Student: The target is a YlbF family regulator from Oceanidesulfovibrio, and the chain shown may be only one domain of it. The binder is a nanobody of 126 residues. Where do they meet?
Target sequence: MPRSNALKTLLEDAARSVRDHETAARVALERGEKSAYLSALVAKCELLEDLPDQIDALPEEDALPGLGRAREAALSMSRRASQALSLESPFFMANLLYPEHYEEGQQNELEVLIDELFS
Starting nanobody: QVQLVESGGGLVQAGGSLRLSCAVSGRIPNGANIGWFRQAPGKEREFVATIEWAFGDTLYADSVKGRFTISRDTAKNMVFLQMNSLKIEDTALYYCAVGERSFLPGPGNAHGYDYWGQGTQVTVSS

Predicted complex (target, then binder):
């Protein structure tokens, strides 16, 4: 990978995967496919649950300004993902990363973080 | 277009029970959520409970968990709110609402609901 920002690449890949899982969940919901709907939401939450460990696994020479902020945000997202999974609540899983005032088309919490760190 | 008619409100003593009904006319898409909100005089409207139309998954406000149960009858296009162990602070105008979007921003966000009924009054007395 280019050395310019391994953290940025990690977070961008995570943000893309979140959107892919949400799209899969939306498609499954439209088709009335409950198992696929739940699997996609669980995959979103498990990805976020693992994000702090993925950040910690970055090679030391790839540490960049913003690592501490990114890790703090990832820990917060991970705790909320664990809670949504523990509650078995599709509503909390689906709404993870989205503030109460969120409107369709806006950036989610992870996408905002990426812009905060790398704009 | 969706129209909503609530019924089942009334006067009840604290500790009692009521069952609210919401009859939904028109087509309810699979991605819809149907919720109950309430508004006491001088207070802001607050979320009570919601149910996902396609799969029946539910969510409750903390203030009503364990006392209220939301359910649906897809054959009759109806949603119900069973309210047990009623308290004086449950007194409010109760609204049924439908949100057609697949994902709602946070629990209790009224902005995620596109169609609203006229409301049914619940009054809990001591």
């Amino acid at each position: 990978m280019p050395r310019s920002n391994a953290l940025k690449t990690l977070l961008e890949d995570a943000a893309r995967s979140v959107r892919d899982h949400e799209t899969a969940a939306r498609v499954a919901l439209e088709r009335g496919e409950k198992s696929a709907y739940l699997s996609a939401l669980v995959a979103k939450c498990e990805l976020l649950e693992d994000l702090p460990d993925q950040i910690d696994a970055l090679p030391e020479e790839d540490a960049l300004p913003g690592l501490g902020r990114a890790r703090e945000a990832a820990l917060s997202m991970s705790r909320r993902a664990s809670q949504a999974l523990s509650l078995e609540s599709p509503f909390f899983m689906a709404n993870l990363l989205y503030p109460e005032h969120y409107e369709e088309g806006q950036q989610n919490e992870l996408e905002v973080l990426i812009d905060e760190l790398f704009s | 277009q969706v129209q909503l008619v609530e019924s089942g409100g009334g006067l009840v003593q604290a500790g009692g029970s009521l069952r609210l009904s919401c009859a939904v006319s028109g087509r309810i898409p699979n991605g819809a959520n149907i919720g109950w909100f309430r508004q006491a005089p001088g207070k802001e409207r607050e979320f009570v409970a919601t149910i996902e139309w396609a799969f029946g998954d539910t969510l409750y406000a903390d203030s009503v968990k364990g006392r209220f149960t939301i359910s649906r009858d897809t054959a009759k296009n109806m949603v119900f709110l069973q309210m047990n162990s009623l308290k004086i602070e449950d007194t409010a105008l109760y609204y049924c609402a439908v949100g057609e979007r697949s994902f709602l921003p946070g629990p209790g966000n009224a902005h995620g609901y596109d169609y609203w009924g006229q409301g049914t009054q619940v009054t809990v007395s001591s």

Tutor: The site on the target combines helices, including Glu22 to Tyr37 and Pro90 to Asn95, with loops around Gly32 and from Tyr98 to Glu104. All three CDRs of the nanobody face it. Numbers run straight along each chain, not by an antibody scheme. Structures and binding effects here are all computed, not measured, so read each one as a prediction from a model.

Student: The first round is p.Leu59Tyr plus p.Leu104Val. Leu59, in CDR2, packs against the target's Phe91 and Phe92; Leu104, in CDR3, only grazes Asn95. What happens?

Tutor: The pair is predicted to destabilize the complex, so the start remains the incumbent. The model settles on no reliable placement for either new side chain. Tyr59 adds a polar hydroxyl and Val104 is smaller, but the round can't say which matters.

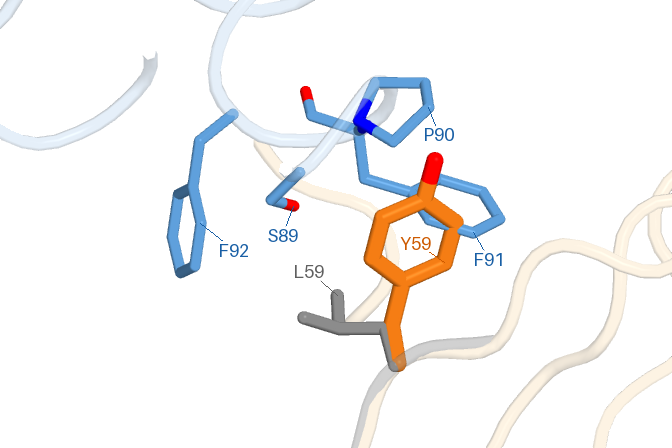
The nanobody's p.Leu59Tyr, old side chain gray and new one orange, laid onto the earlier pose beside the target's Ser89, Pro90, Phe91 and Phe92 in blue. Here and below, any dashes link polar atoms that lie close in one sampled model; the discussion ignores those that don't recur across predictions.

Student: Next is p.Phe55Val. Phe55, in CDR2, lies against the target's Leu29, Gly32, Glu33, Lys34 and Tyr37. Does a smaller side chain do as well?

Tutor: Predicted affinity is lower, and the incumbent stays. No dependable contacts can be read for Val55. A likely reason is size: valine has no aromatic ring to cover so broad a patch.

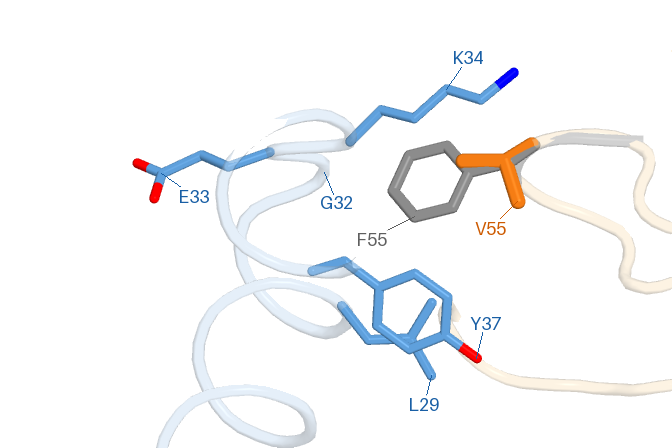
p.Phe55Val laid onto the earlier pose, with the target's Leu29, Gly32, Glu33, Lys34 and Tyr37.

Student: Then p.Phe55Ile plus p.Ser102Met. Phe55 has the contacts just described, and Ser102, in CDR3, touches the target's Arg26. How does this pair fare?

Tutor: It too is predicted to destabilize the complex, and neither substitution is kept. The modelled position is uncertain for both residues. Isoleucine also lacks the ring, but with two changes at once the blame can't be assigned.

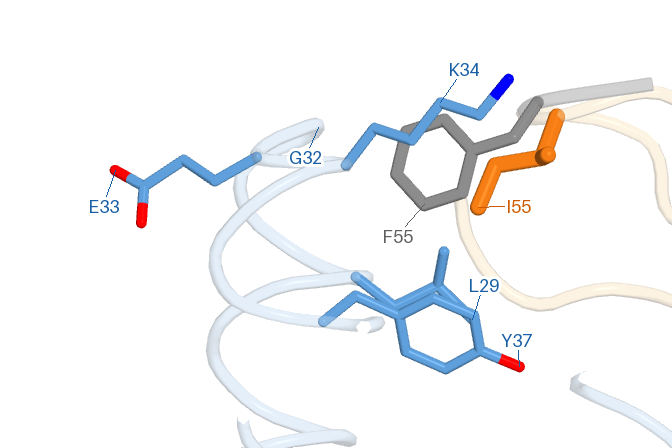
p.Phe55Ile beside the target's Leu29, Gly32, Glu33, Lys34 and Tyr37.

Student: What about p.Leu104Glu alone, where the leucine has just its slight contact with the target's Asn95?

Tutor: The incumbent holds, because predicted affinity is lower with Glu104. The new side chain has no trustworthy placement. Perhaps a negative charge is a poor trade for a nonpolar side chain here, with acidic residues such as the target's Glu103 and Glu104 nearby.

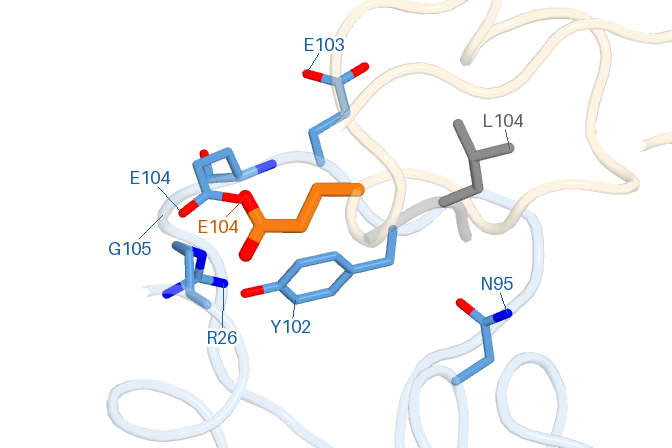
p.Leu104Glu laid onto the earlier pose, near the target's Arg26, Asn95, Tyr102, Glu103, Glu104 and Gly105.

Student: Now p.Phe55Ile returns without the change at 102. The phenylalanine still covers Leu29, Gly32, Glu33, Lys34 and Tyr37 on the target. What does it do alone?

Tutor: By itself it is predicted to destabilize the complex, so Phe55 stays. Ile55 gets no clear set of contacts. This single substitution is enough for a loss, which fits the idea that the ring matters; the effect of Met102 remains unknown.

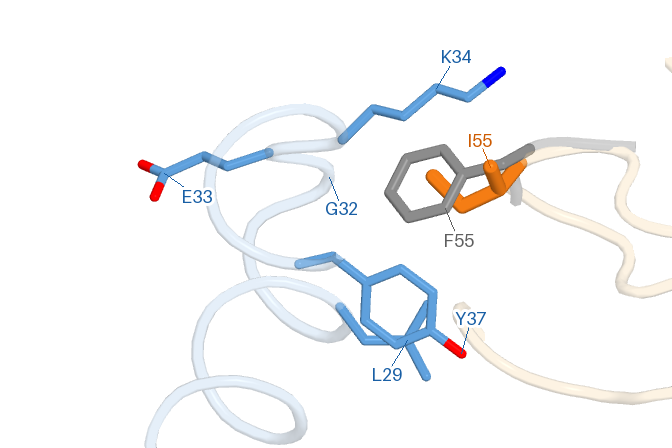
p.Phe55Ile, as a single substitution, laid onto the earlier pose with the target's Leu29, Gly32, Glu33, Lys34 and Tyr37.

Student: The next round moves to CDR3: p.Phe103Gly plus p.Leu104Phe. Phe103 packs against the target's Arg26, Leu41 and Ala94, while Leu104 lightly meets Asn95. Can the aromatic ring shift along by one residue?

Tutor: The prediction says no: affinity is lower and the incumbent is unchanged. Neither residue is placed with confidence. Glycine has no side chain to replace the lost ring, though Phe104 could also contribute to the loss.

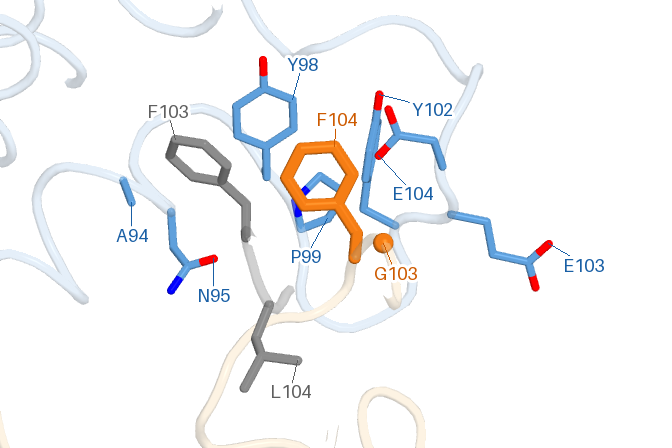
p.Phe103Gly plus p.Leu104Phe laid onto the earlier pose, near the target's Ala94, Asn95, Tyr98, Pro99, Tyr102, Glu103 and Glu104.

Student: And p.Phe103Gly alone, giving up the same contacts with Arg26, Leu41 and Ala94?

Tutor: This also is predicted to destabilize the complex, and Phe103 is retained. No firm contact is modelled for Gly103. Removing the side chain is therefore enough for a loss, probably because its nonpolar surface goes with it.

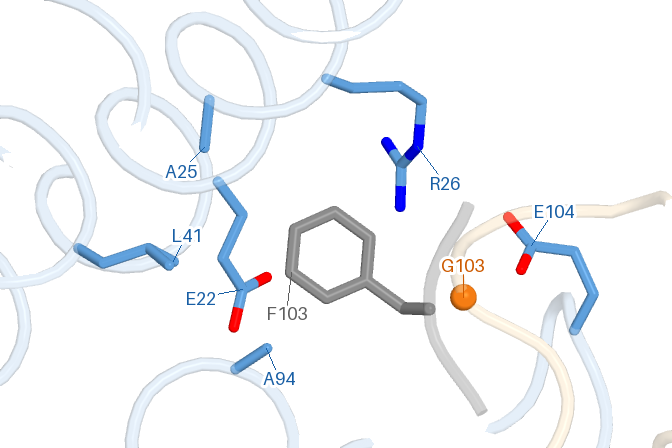
p.Phe103Gly laid onto the earlier pose, with the target's Glu22, Ala25, Arg26, Leu41, Ala94 and Glu104.

Student: Back in CDR2, the round is p.Asp57Phe. Asp57 touches only the target's Pro90. What does a large aromatic do there?

Tutor: Predicted affinity is much higher, and Phe57 is carried forward in a new incumbent. It packs against the target's Lys34, Tyr37, Leu38, Pro90 and Phe91, and Leu104 now reaches Tyr98 and Tyr102. The likely reason is that a broad nonpolar ring suits this largely nonpolar surface better than a small charged group.

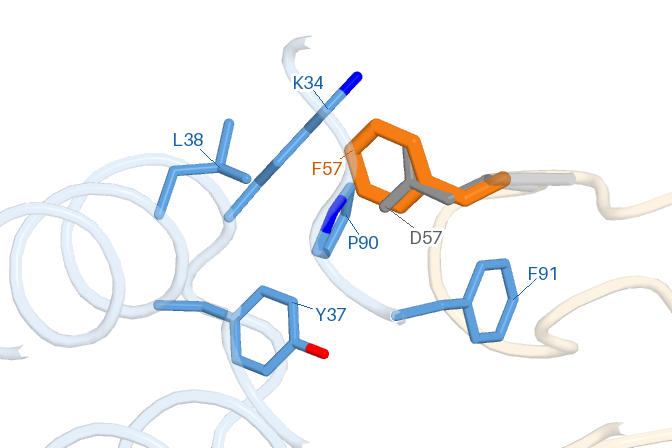
p.Asp57Phe with the target's Lys34, Tyr37, Leu38, Pro90 and Phe91.

Student: With Phe57 in place, the round is p.Phe55Trp plus p.Gly106Val. Phe55 keeps its five contacts, and Gly106, in CDR3, just meets the target's Asn95. Is a bigger ring useful?

Tutor: The pair is predicted to destabilize the complex, so the incumbent stands. Trp55 touches the same five target residues, Val106 packs on Glu100, and Phe103 gains Glu22. Asn30, in CDR1, loses its hydrogen bond to the backbone of the target's Glu30. That loss may contribute, but the contacts don't settle which substitution is responsible.

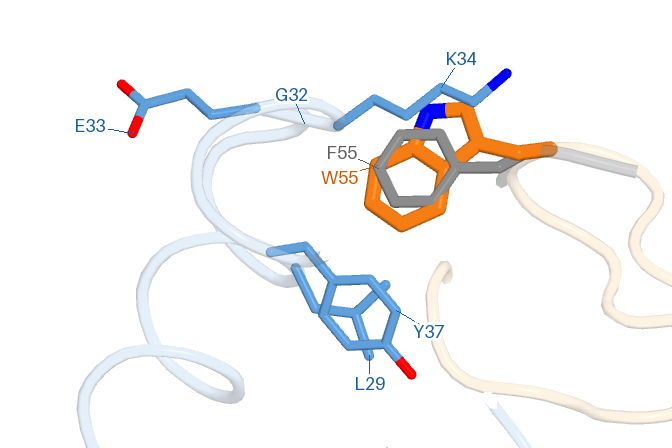
p.Phe55Trp with the target's Leu29, Gly32, Glu33, Lys34 and Tyr37.

Student: Next is p.Glu52Leu plus p.Pro107Val. Glu52, in CDR2, and Pro107, in CDR3, both pack against the target's Phe91. Which way does it go?

Tutor: Predicted affinity is higher, and both substitutions join the incumbent. Leu52 packs on Tyr37, and Val107 stays on Phe91. Asn30 hydrogen-bonds to the backbone of the target's Leu29, while Asn109 loses its bond to the backbone of Glu100. Swapping a charge for a nonpolar side chain beside aromatics may help at 52, but the two effects aren't separated.

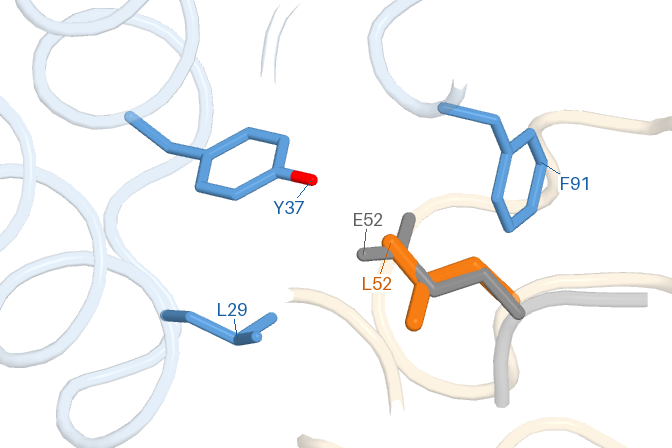
p.Glu52Leu with the target's Leu29, Tyr37 and Phe91.

Student: Now p.Pro105Arg, in CDR3. The proline packs against the target's Tyr98, Pro99, Glu100 and Tyr102. Is it worth giving that up for a charge?

Tutor: It is predicted to stabilize the complex, and Arg105 is carried forward. The arginine forms a salt bridge with the target's Glu103, a natural match of opposite charges and the likely reason for the gain. Leu52 also reaches Phe91, and Phe103 moves off Leu29 and Tyr37 and onto Glu22.

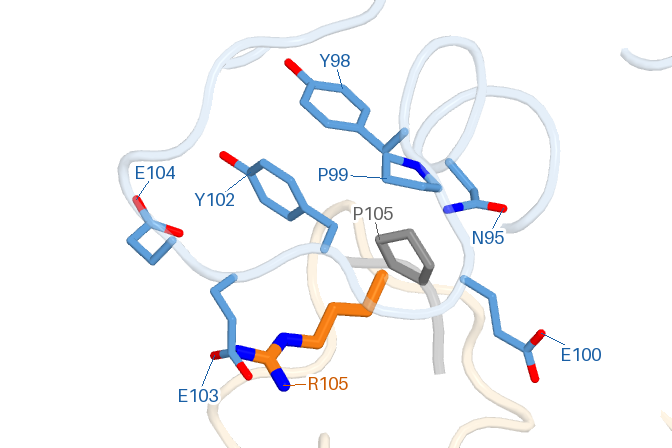
p.Pro105Arg with the target's Asn95, Tyr98, Pro99, Glu100, Tyr102, Glu103 and Glu104.

Student: In CDR1, the round is p.Gly31Ile. Gly31 has only a faint contact with the target's Leu29. Does filling it out matter?

Tutor: Predicted affinity is about the same, so Gly31 stays. Ile31 does pack on Leu29, and the contacts don't show why that brings no benefit.

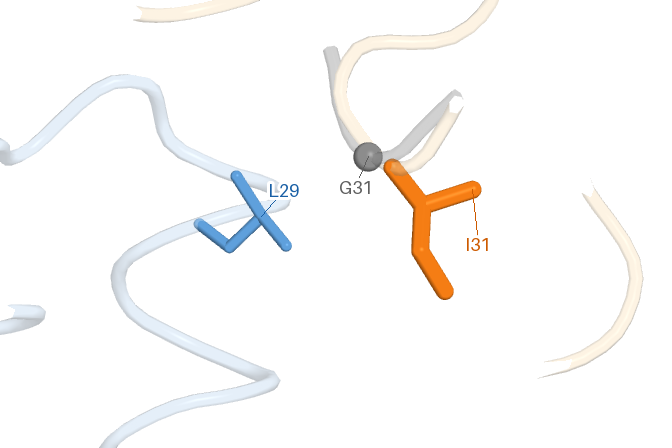
p.Gly31Ile with the target's Leu29.

Student: Then p.Leu104Glu plus p.Gly106Ser. Leu104 now packs on the target's Glu22, Ala94, Tyr98 and Tyr102, and its backbone hydrogen-bonds to Asn95. Gly106 just meets Asn95. Does glutamate fare differently in this setting?

Tutor: No, the pair is predicted to destabilize the complex, and the incumbent remains. Glu104 makes a salt bridge with the target's Arg26 and keeps the bond to Asn95, and Ser106 still only brushes Asn95. Yet Arg105 loses its salt bridge with Glu103, which may cancel the new one.

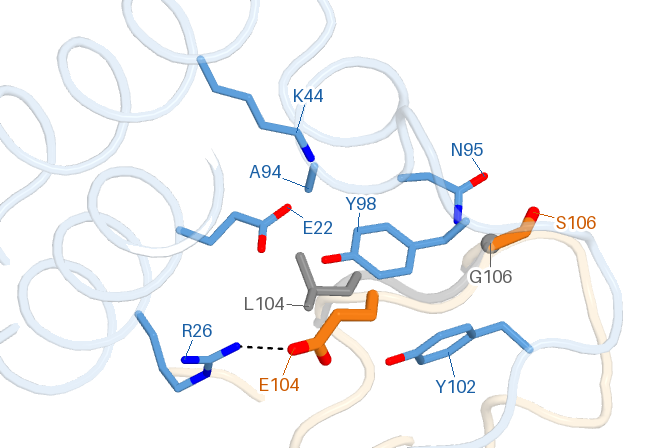
p.Leu104Glu plus p.Gly106Ser with the target's Glu22, Arg26, Lys44, Ala94, Asn95, Tyr98 and Tyr102.

Student: What of p.Phe103Tyr? The phenylalanine packs against the target's Glu22, Ala25 and Arg26, and tyrosine keeps the ring.

Tutor: Predicted affinity is much lower, and Phe103 is kept. Tyr103 touches Arg26 and Leu29 instead. Leu104 loses Glu22, Tyr98 and its backbone bond to Asn95, while Arg105 gains packing on Asn95 and Tyr98. The added hydroxyl is probably unwelcome in a place that suits a purely nonpolar ring.

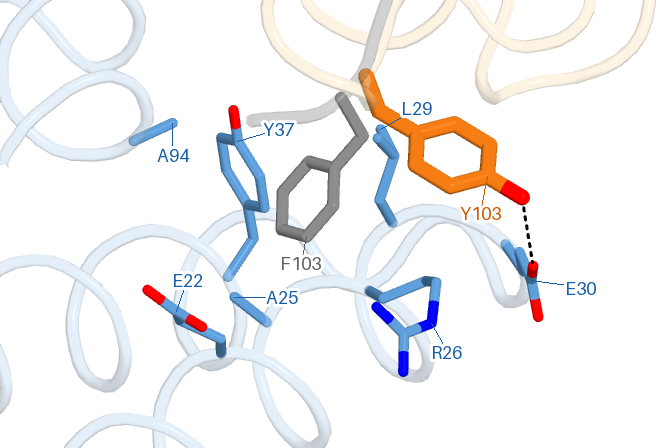
p.Phe103Tyr with the target's Glu22, Ala25, Arg26, Leu29, Glu30, Tyr37 and Ala94.

Student: Next, p.Asn33Gly plus p.Leu104Ile. Asn33, in CDR1, lightly touches the target's Phe91, and Leu104 has the wide contacts just discussed. What does the pair do?

Tutor: It is predicted to destabilize the complex strongly, and the incumbent stays. Gly33 holds no lasting contact, and Ile104 packs only on Arg26. Phe103 also loses Glu22 and Ala25. Leucine's shape may matter at 104, but Gly33 could share the blame.

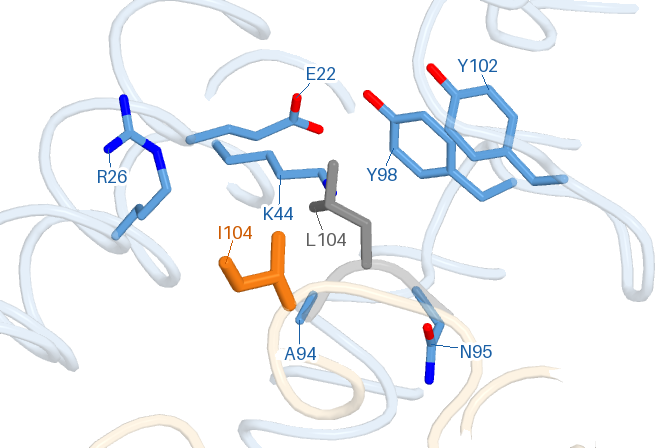
p.Leu104Ile with the target's Glu22, Arg26, Lys44, Ala94, Asn95, Tyr98 and Tyr102.

Student: Which design is best overall, then?

Tutor: It is the incumbent from the p.Pro105Arg round, which carries p.Glu52Leu, p.Asp57Phe, p.Pro105Arg and p.Pro107Val. Its predicted affinity is much higher than that of the start.
Final nanobody: QVQLVESGGGLVQAGGSLRLSCAVSGRIPNGANIGWFRQAPGKEREFVATILWAFGFTLYADSVKGRFTISRDTAKNMVFLQMNSLKIEDTALYYCAVGERSFLRGVGNAHGYDYWGQGTQVTVSS

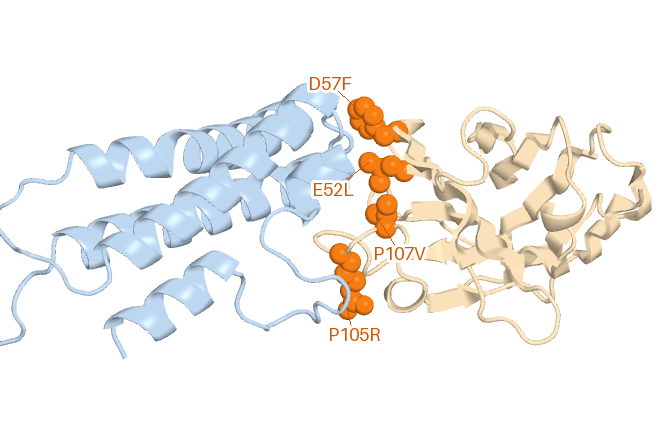
The whole final complex, target pale blue and nanobody pale orange, with the side chains that differ from the start as orange spheres.

Student: So what does this target want from a binder?

Tutor: The predictions favor large nonpolar side chains from CDR2 over the target's Leu29, Tyr37 and Phe91: phenylalanine at 55 and 57, probably with leucine at 52. Valine or isoleucine at 55 is predicted to cost affinity; tryptophan was tried only alongside another change. In CDR3, they favor phenylalanine at 103, where both glycine and tyrosine lose, and leucine at 104, where glutamate alone loses and the other replacements came in pairs. A positive charge at 105 suits the target's acidic Glu103. Valine at 107 is acceptable, though its own share is unknown, and leucine at 59 was challenged only in a pair. Avoid shrinking the aromatics at 55 and 103, or putting a negative charge at 104. And don't count contacts alone: Ile31 adds one for no predicted gain.